Q: Which surface of the target does the binder cover?

A: The target is a MarR family transcriptional regulator from Bacillaceae, and the sequence may represent just one domain. The binder, a nanobody, covers an exposed loop with acidic and aromatic residues, the edge of a neighbouring strand, and one face of a helix. All structures and binding effects discussed here are computed predictions, and none is measured.

Q: The target sequence is MPITTRRIYEDPSKDDGLRILVDGIWPRGVSKGKAQLDEWLKSVAPSKELRQWFNHENDKFEEFERLYTKELENDQKKQEGFQTLKEYAQDQKVTILFGSKETTYNHANVLARLLKENR

The starting nanobody is QVQLQESGGGLVQAGGSLRLSCAASGQTFSLKSVGWFRQAPGKEREFVALITFFGGRTYYADSVQGRFTISRDNAETTVYLQMNSLKPEDTAVYYCAAALLLPRYDAGKYDYWGQGTQVTVSS

This is the structural model for those sequences.
């Protein structure tokens, strides 16, 4: 099933399927009612330490991808969160939501890529 | 460890309305969604409507879109199905189902089921 990423600040679309927020912290200025989320899957977010080290520095993205993938493989709660996304994506369209203004070099796109590779 | 009890079924004339309730008890904090399914005699159980607990998003089968409304009382974990403009084709046993994930249309992925309530729509 299709997997996409969108900023949570964009208006919801009926074509989004399941709307799942993958940030560790609730995005500023977004009300729960307006977001129309199906789930806030907080557990799958990068660790605070990894997020702070990355600090949206795009030249670090290749290393960020590798370290984040390692977190998803080694942290039990992140493993469970990733498995949940994987199960959803088998039967339904999933839109992975994130807050960052950086729409390419972010953890949501890492998740989307990993989900597509694991079918 | 989660129990579901439906209520509100009955006999109604075509064009009428009924409101079904699904009361959830037990370890309900782990539930992510509640849905309604129905089964007419000789037919497979089919999806009717679903509400998600985190965001309150609702999903409907095409056959009931615009006529049925699913809603939820957050304080008591009770889910309602308001059924308007009922047709004889809506006659079925209606089941409440709850899930630890978001299975949407797939009855086989719902974890807990009620015993059902009969809805009969006469012409």
């Amino acid at each position: 099933m299709p997997i996409t990423t969108r900023r949570i600040y964009e208006d919801p679309s009926k074509d989004d399927g399941l709307r799942i927020l993958v940030d560790g912290i609730w995005p500023r200025g977004v009300s729960k009612g307006k977001a129309q989320l199906d789930e806030w899957l907080k557990s799958v977010a990068p660790s605070k330490e990894l997020r702070q080290w990355f600090n949206h520095e795009n030249d670090k993205f290749e290393e960020f991808e590798r370290l984040y993938t390692k977190e998803l493989e080694n942290d039990q709660k992140k493993q469970e969160g990733f498995q949940t996304l994987k199960e959803y994506a088998q039967d339904q369209k999933v839109t992975i939501l994130f807050g960052s203004k950086e729409t390419t070099y972010n953890h949501a796109n890492v998740l989307a890529r990993l989900l597509k590779e694991n079918r | 460890q989660v129990q579901l009890q439906e209520s509100g079924g009955g006999l109604v004339q075509a064009g009428g309305s009924l409101r079904l309730s699904c009361a959830a008890s037990g370890q309900t904090f782990s539930l992510k969604s509640v849905g309604w399914f129905r089964q007419a005699p000789g037919k497979e159980r089919e999806f009717v409507a679903l509400i998600t607990f985190f965001g309150g998003r609702t999903y409907y089968a095409d056959s009931v879109q615009g006529r049925f409304t699913i809603s939820r009382d957050n304080a008591e974990t009770t889910v309602y199905l308001q059924m308007n403009s009922l047709k004889p084709e809506d006659t079925a046993v209606y089941y409440c189902a709850a899930a630890l994930l978001l299975p949407r249309y797939d009855a086989g992925k719902y974890d807990y089921w009620g015993q059902g309530t009969q809805v009969t729509v006469s012409s």

How do they meet, with residues numbered sequentially along each chain rather than by an antibody scheme?

A: Binder K32 in CDR1 forms a salt bridge with target E39. In CDR2, F54 nestles among target W26, K32 and L37 through W40, while R57 and Y59 bond to target D38. In CDR3, L101 and L102 rest against target Y88, R104 meets target Q92, and D106 and K109 lie beside target D91. Each variant is compared with its parent, the best design up to that point.

Q: What does G55→A do in CDR2?

A: It is predicted to be deleterious. Binder G55 only grazes target L37, and alanine does the same, so the contacts do not explain the loss. The starting design remains the parent.

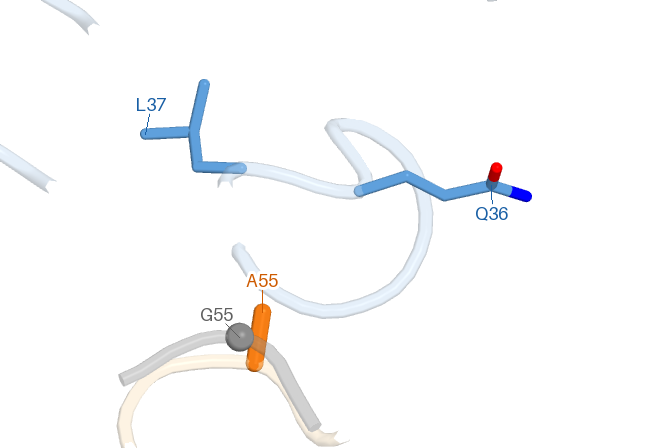
Binder G55→A beside target Q36 and L37, with the old side chain gray, the new one orange and target residues blue. Throughout, dashed lines are the polar contacts of just the one model drawn; some don't hold up in repeat predictions, and the text doesn't count them.

Q: What about K32→N in CDR1 together with P103→N in CDR3?

A: The pair is predicted to be strongly deleterious and is dropped. In the parent, binder K32 pairs with target E39, and P103 brushes target Q92. The variant cannot be placed reliably on the target. Asparagine cannot supply lysine's charge, and replacing proline may loosen CDR3, but either mutation could be responsible.

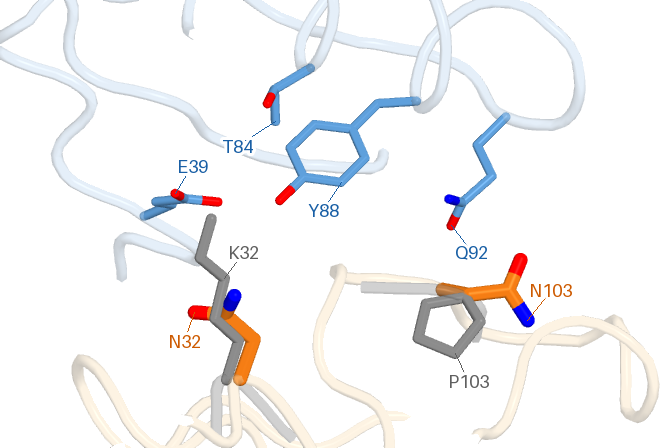
Binder K32→N and P103→N, shown with target E39, T84, Y88 and Q92.

Q: How does T52→I in CDR2 fare?

A: The prediction is neutral. Threonine lightly touches target L37 and D38, whereas the larger isoleucine sits firmly against D38. That closer fit brings no clear advantage here, so the parent keeps threonine.

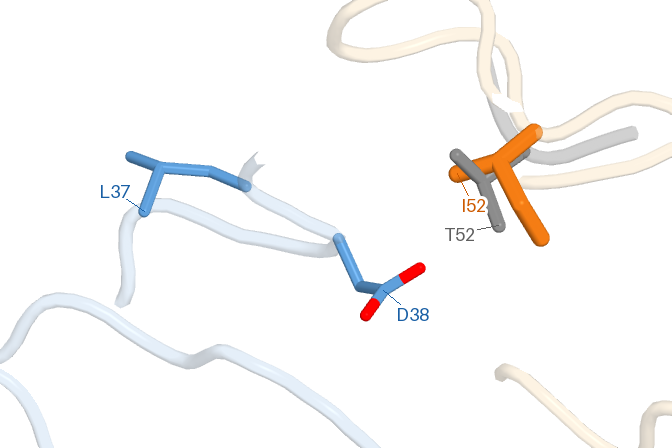
Binder T52→I next to target L37 and D38.

Q: And D106→N in CDR3?

A: This mutation is predicted to be beneficial. Binder D106 puts a negative charge near target D91, which is also negative. Asparagine is about the same size but uncharged, and its amide donates a hydrogen bond to D91. Trading repulsion for a bond probably explains the gain, and this variant becomes the parent.

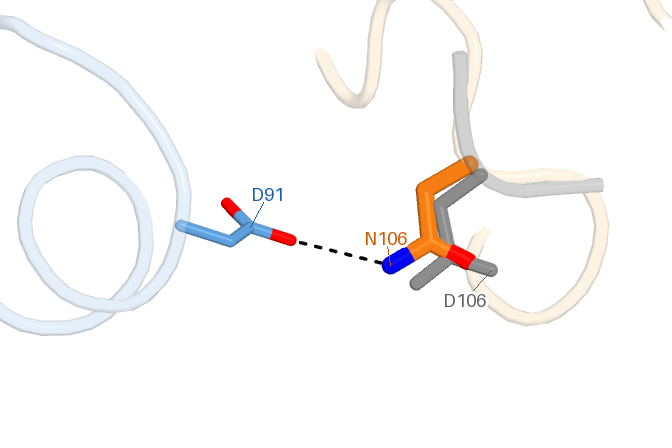
Binder D106→N facing target D91.

Q: What happens with R57→H in CDR2?

A: A strongly deleterious effect is predicted. Binder R57 lies along target Q36 and D38, hydrogen-bonding to the backbone of Q36 and forming a salt bridge with D38. With histidine, no dependable binding arrangement emerges. Histidine is shorter and mostly uncharged, so it presumably cannot take over these interactions. Arginine stays, despite the like charge of target R19 nearby.

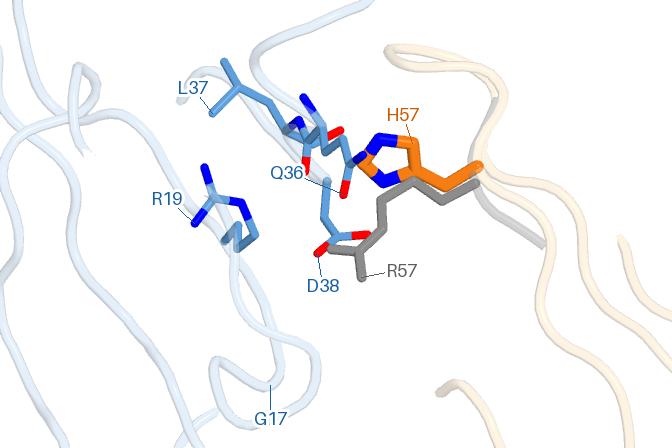
Binder R57→H among target G17, R19, Q36, L37 and D38.

Q: What does T52→I do now that the parent carries N106?

A: In this background it is predicted to be beneficial, and it is carried forward. Again a faint contact with target D38 becomes a snug one, and this time binder R104 also gains a hydrogen bond to target Q92. Isoleucine cannot pair with the charge of D38, so it probably helps by filling space. The earlier neutral result suggests that its value depends on the rest of the interface.

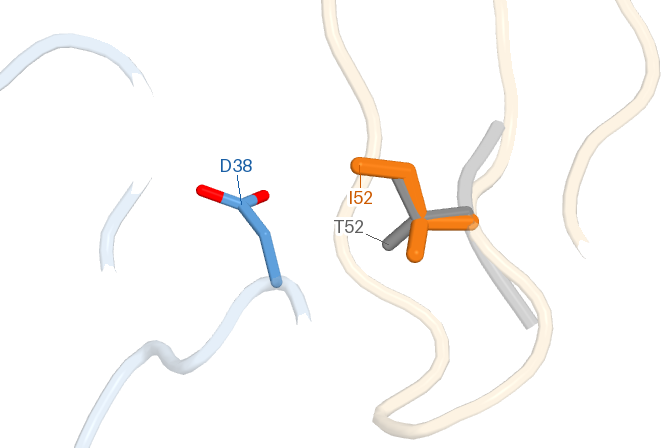
Binder T52→I beside target D38.

Q: What is the effect of L101→I in CDR3?

A: It is predicted to be strongly deleterious, so leucine stays. Both side chains lean on target Y88, and the contacts offer no explanation. Isoleucine branches closer to the backbone, which might alter the loop's shape or its fit against the ring.

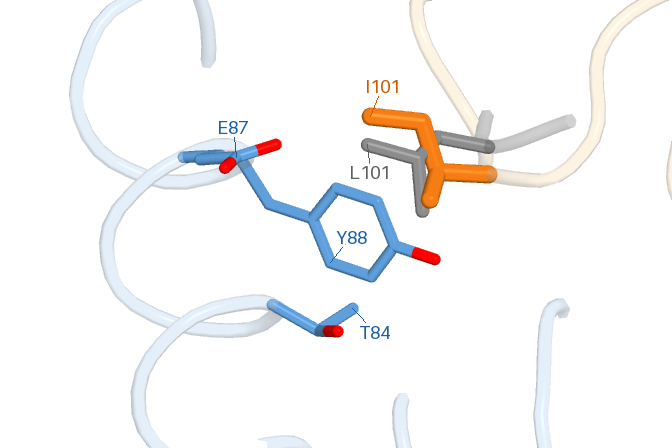
Binder L101→I near target T84, E87 and Y88.

Q: And L101→Y at the same position?

A: Tyrosine is also predicted to be strongly deleterious and is not kept. It contacts target T84 in place of Y88, and binder R104 loses its contact with target L18. The bulky ring may shift CDR3. Taken with the isoleucine variant, this suggests that the site needs leucine's particular shape, and that hydrophobic bulk alone is insufficient.

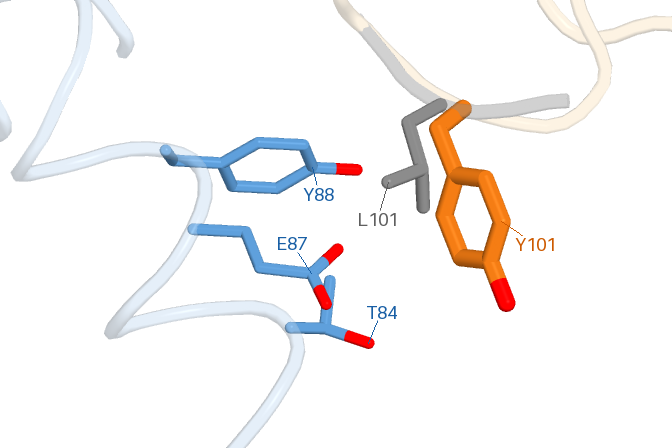
Binder L101→Y with target T84, E87 and Y88.

Q: How about I52→K in CDR2?

A: The predicted effect is strongly deleterious. Binder I52 fits against target D38, while the lysine variant has no trustworthy modelled placement. A positive charge beside an aspartate might look attractive, but binder R57 and Y59 already engage D38. A long, charged side chain may crowd them or repel R57. The parent retains isoleucine.

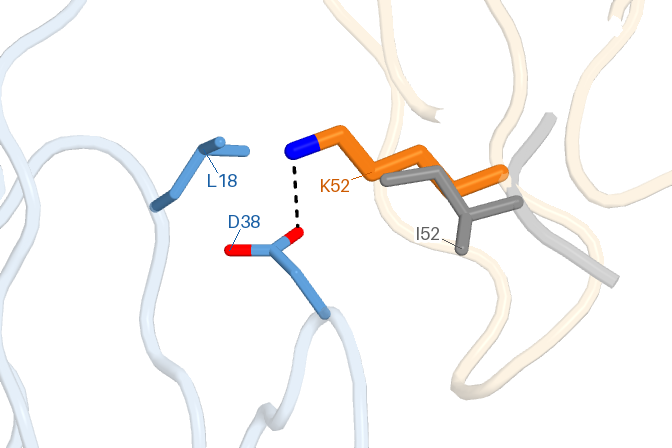
Binder I52→K near target L18 and D38.

Q: What does T58→K, also in CDR2, change?

A: It is predicted to be neutral. Neither threonine nor lysine makes lasting contact with the target, although the binder residues on both sides do. The side chain probably points away from the interface, and the mutation is not adopted.

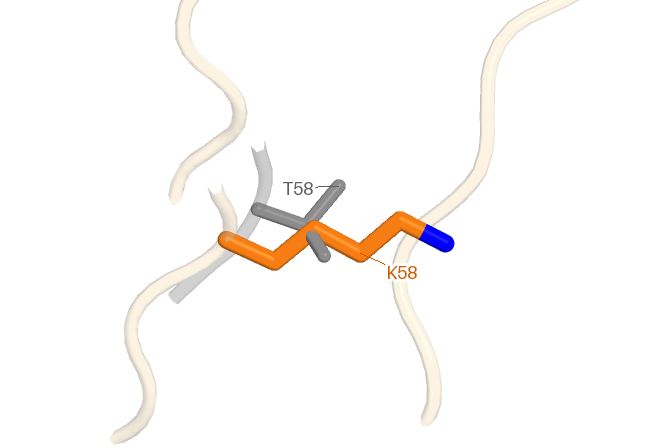
Binder T58→K, with no target residue close enough to be drawn.

Q: What about S33→A in CDR1 combined with I52→T?

A: Together they are predicted to be strongly deleterious, leaving the parent unchanged. Binder position 33 has no consistent target contact with either side chain. Restoring threonine at 52 weakens the contact with target D38, and binder R104 loses both its contact with target L18 and its hydrogen bond to Q92. This largely reverses the earlier change at 52, so threonine likely contributes, but the share due to S33→A is unknown.

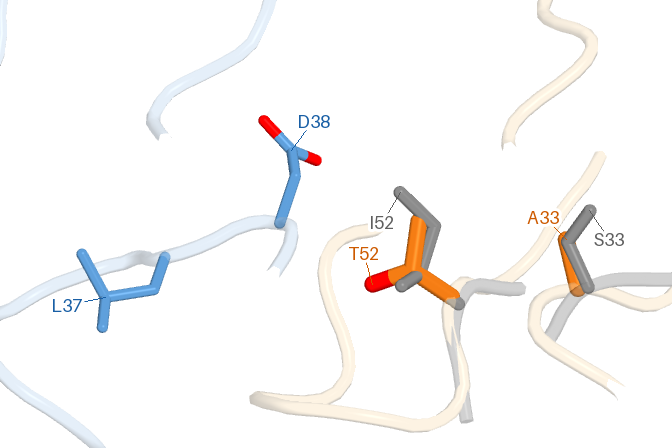
Binder I52→T and S33→A, shown with target L37 and D38.

Q: How do F54→Y in CDR2 and L102→V in CDR3 fare together?

A: This variant is predicted to be strongly deleterious and is set aside. Tyrosine at 54 keeps much of phenylalanine's footprint but loses target W26, D38 and the backbone hydrogen bond to target K32. Valine at 102 still meets target L18, Y88 and Q92, but no longer reaches D38. Elsewhere, binder R104 loses its hydrogen bond to Q92, and K109 its salt bridge with D91. The added hydroxyl may not fit, or valine may be too short, and the pair cannot separate these possibilities.

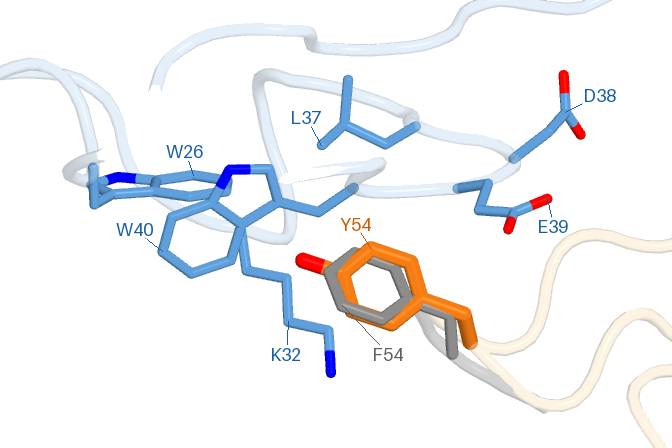
Binder F54→Y among target W26, K32, L37, D38, E39 and W40.

Q: What does R104→M do in CDR3?

A: Methionine is predicted to be deleterious. Binder R104 lies against target G17, L18 and Q92 and hydrogen-bonds to Q92. Methionine preserves the contacts with L18 and Q92 but loses G17 and the hydrogen bond. It seems to mimic arginine's hydrocarbon stem without replacing its polar tip, so the parent keeps arginine.

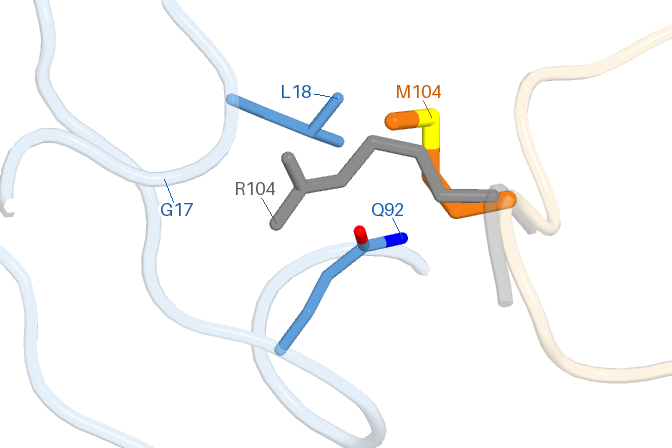
Binder R104→M beside target G17, L18 and Q92.

Q: What about V34→I in CDR1 together with G55→A?

A: The combination is predicted to be beneficial and becomes the parent. Binder position 34 makes no sustained target contact before or after, though isoleucine could alter packing within the nanobody. Alanine at 55 rests against target K32, which glycine only skims. G55→A alone is predicted to be deleterious in the starting design, so the gain may come from V34→I, from the changed background, or from the mutations acting together.

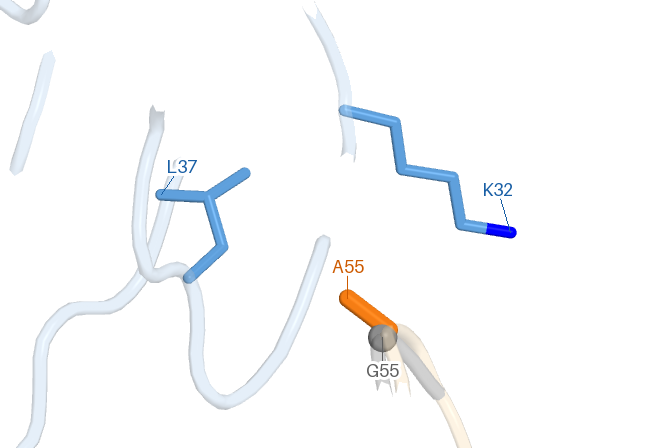
Binder G55→A near target K32 and L37.

Q: And R57→T in CDR2 with L102→F in CDR3?

A: The prediction for this pair is strongly deleterious, and it is not kept. In the parent, binder R57 bonds to target Q36 and D38. Binder L102 sits among target L18, D38, E39 and Y88, with backbone hydrogen bonds to Y88 and Q92. The variant's position on the target is too uncertain to read contacts from. Losing arginine is a plausible cause, given the histidine result, but phenylalanine may also be too large for its site.

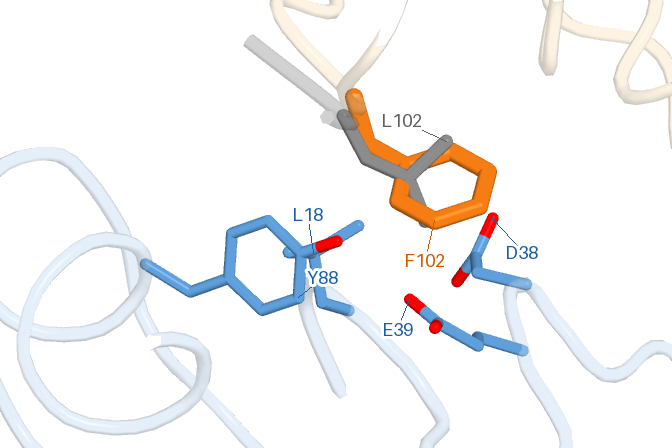
Binder L102→F with target L18, D38, E39 and Y88.

Q: Which design is best overall?

A: It carries V34→I, T52→I, G55→A and D106→N. It is predicted to bind far better than the starting design, and its interface is modelled with confidence.

Its sequence is QVQLQESGGGLVQAGGSLRLSCAASGQTFSLKSIGWFRQAPGKEREFVALIIFFAGRTYYADSVQGRFTISRDNAETTVYLQMNSLKPEDTAVYYCAAALLLPRYNAGKYDYWGQGTQVTVSS

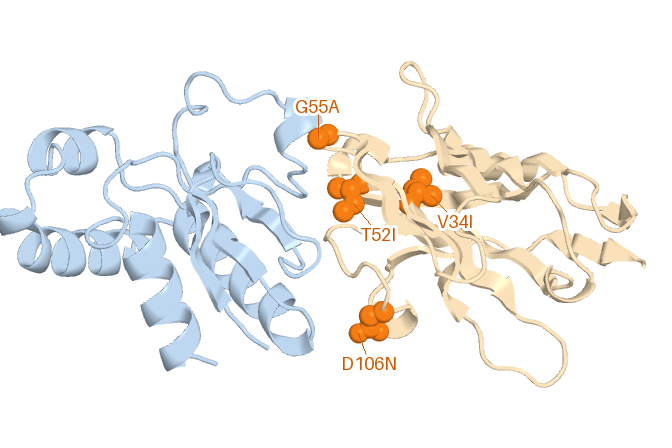
The whole final complex, with the target pale blue, the binder pale orange and side chains that differ from the start as orange spheres.

Q: What does this target want from a binder?

A: Around target D38, the predictions favor arginine at binder position 57 for a salt bridge, with isoleucine filling space at 52 and Y59, which is never varied, supplying a hydrogen bond. Binder F54 covers the patch around target W26 and W40, and binder K32 pairs with target E39, though both are changed only alongside other mutations. I34 and A55 are favored as a pair.

At the helix and strand edge, the predictions favor leucine at binder 101 against target Y88, with L102 beside it, and arginine at 104 to reach target L18 and bond to Q92. The acidic helix face suits an uncharged hydrogen-bond donor at 106, while binder K109 forms salt bridges with target E87 and D91.

They argue against a negative charge beside target D91, lysine at binder 52, shorter uncharged residues at 57, methionine at 104, and isoleucine or tyrosine at 101.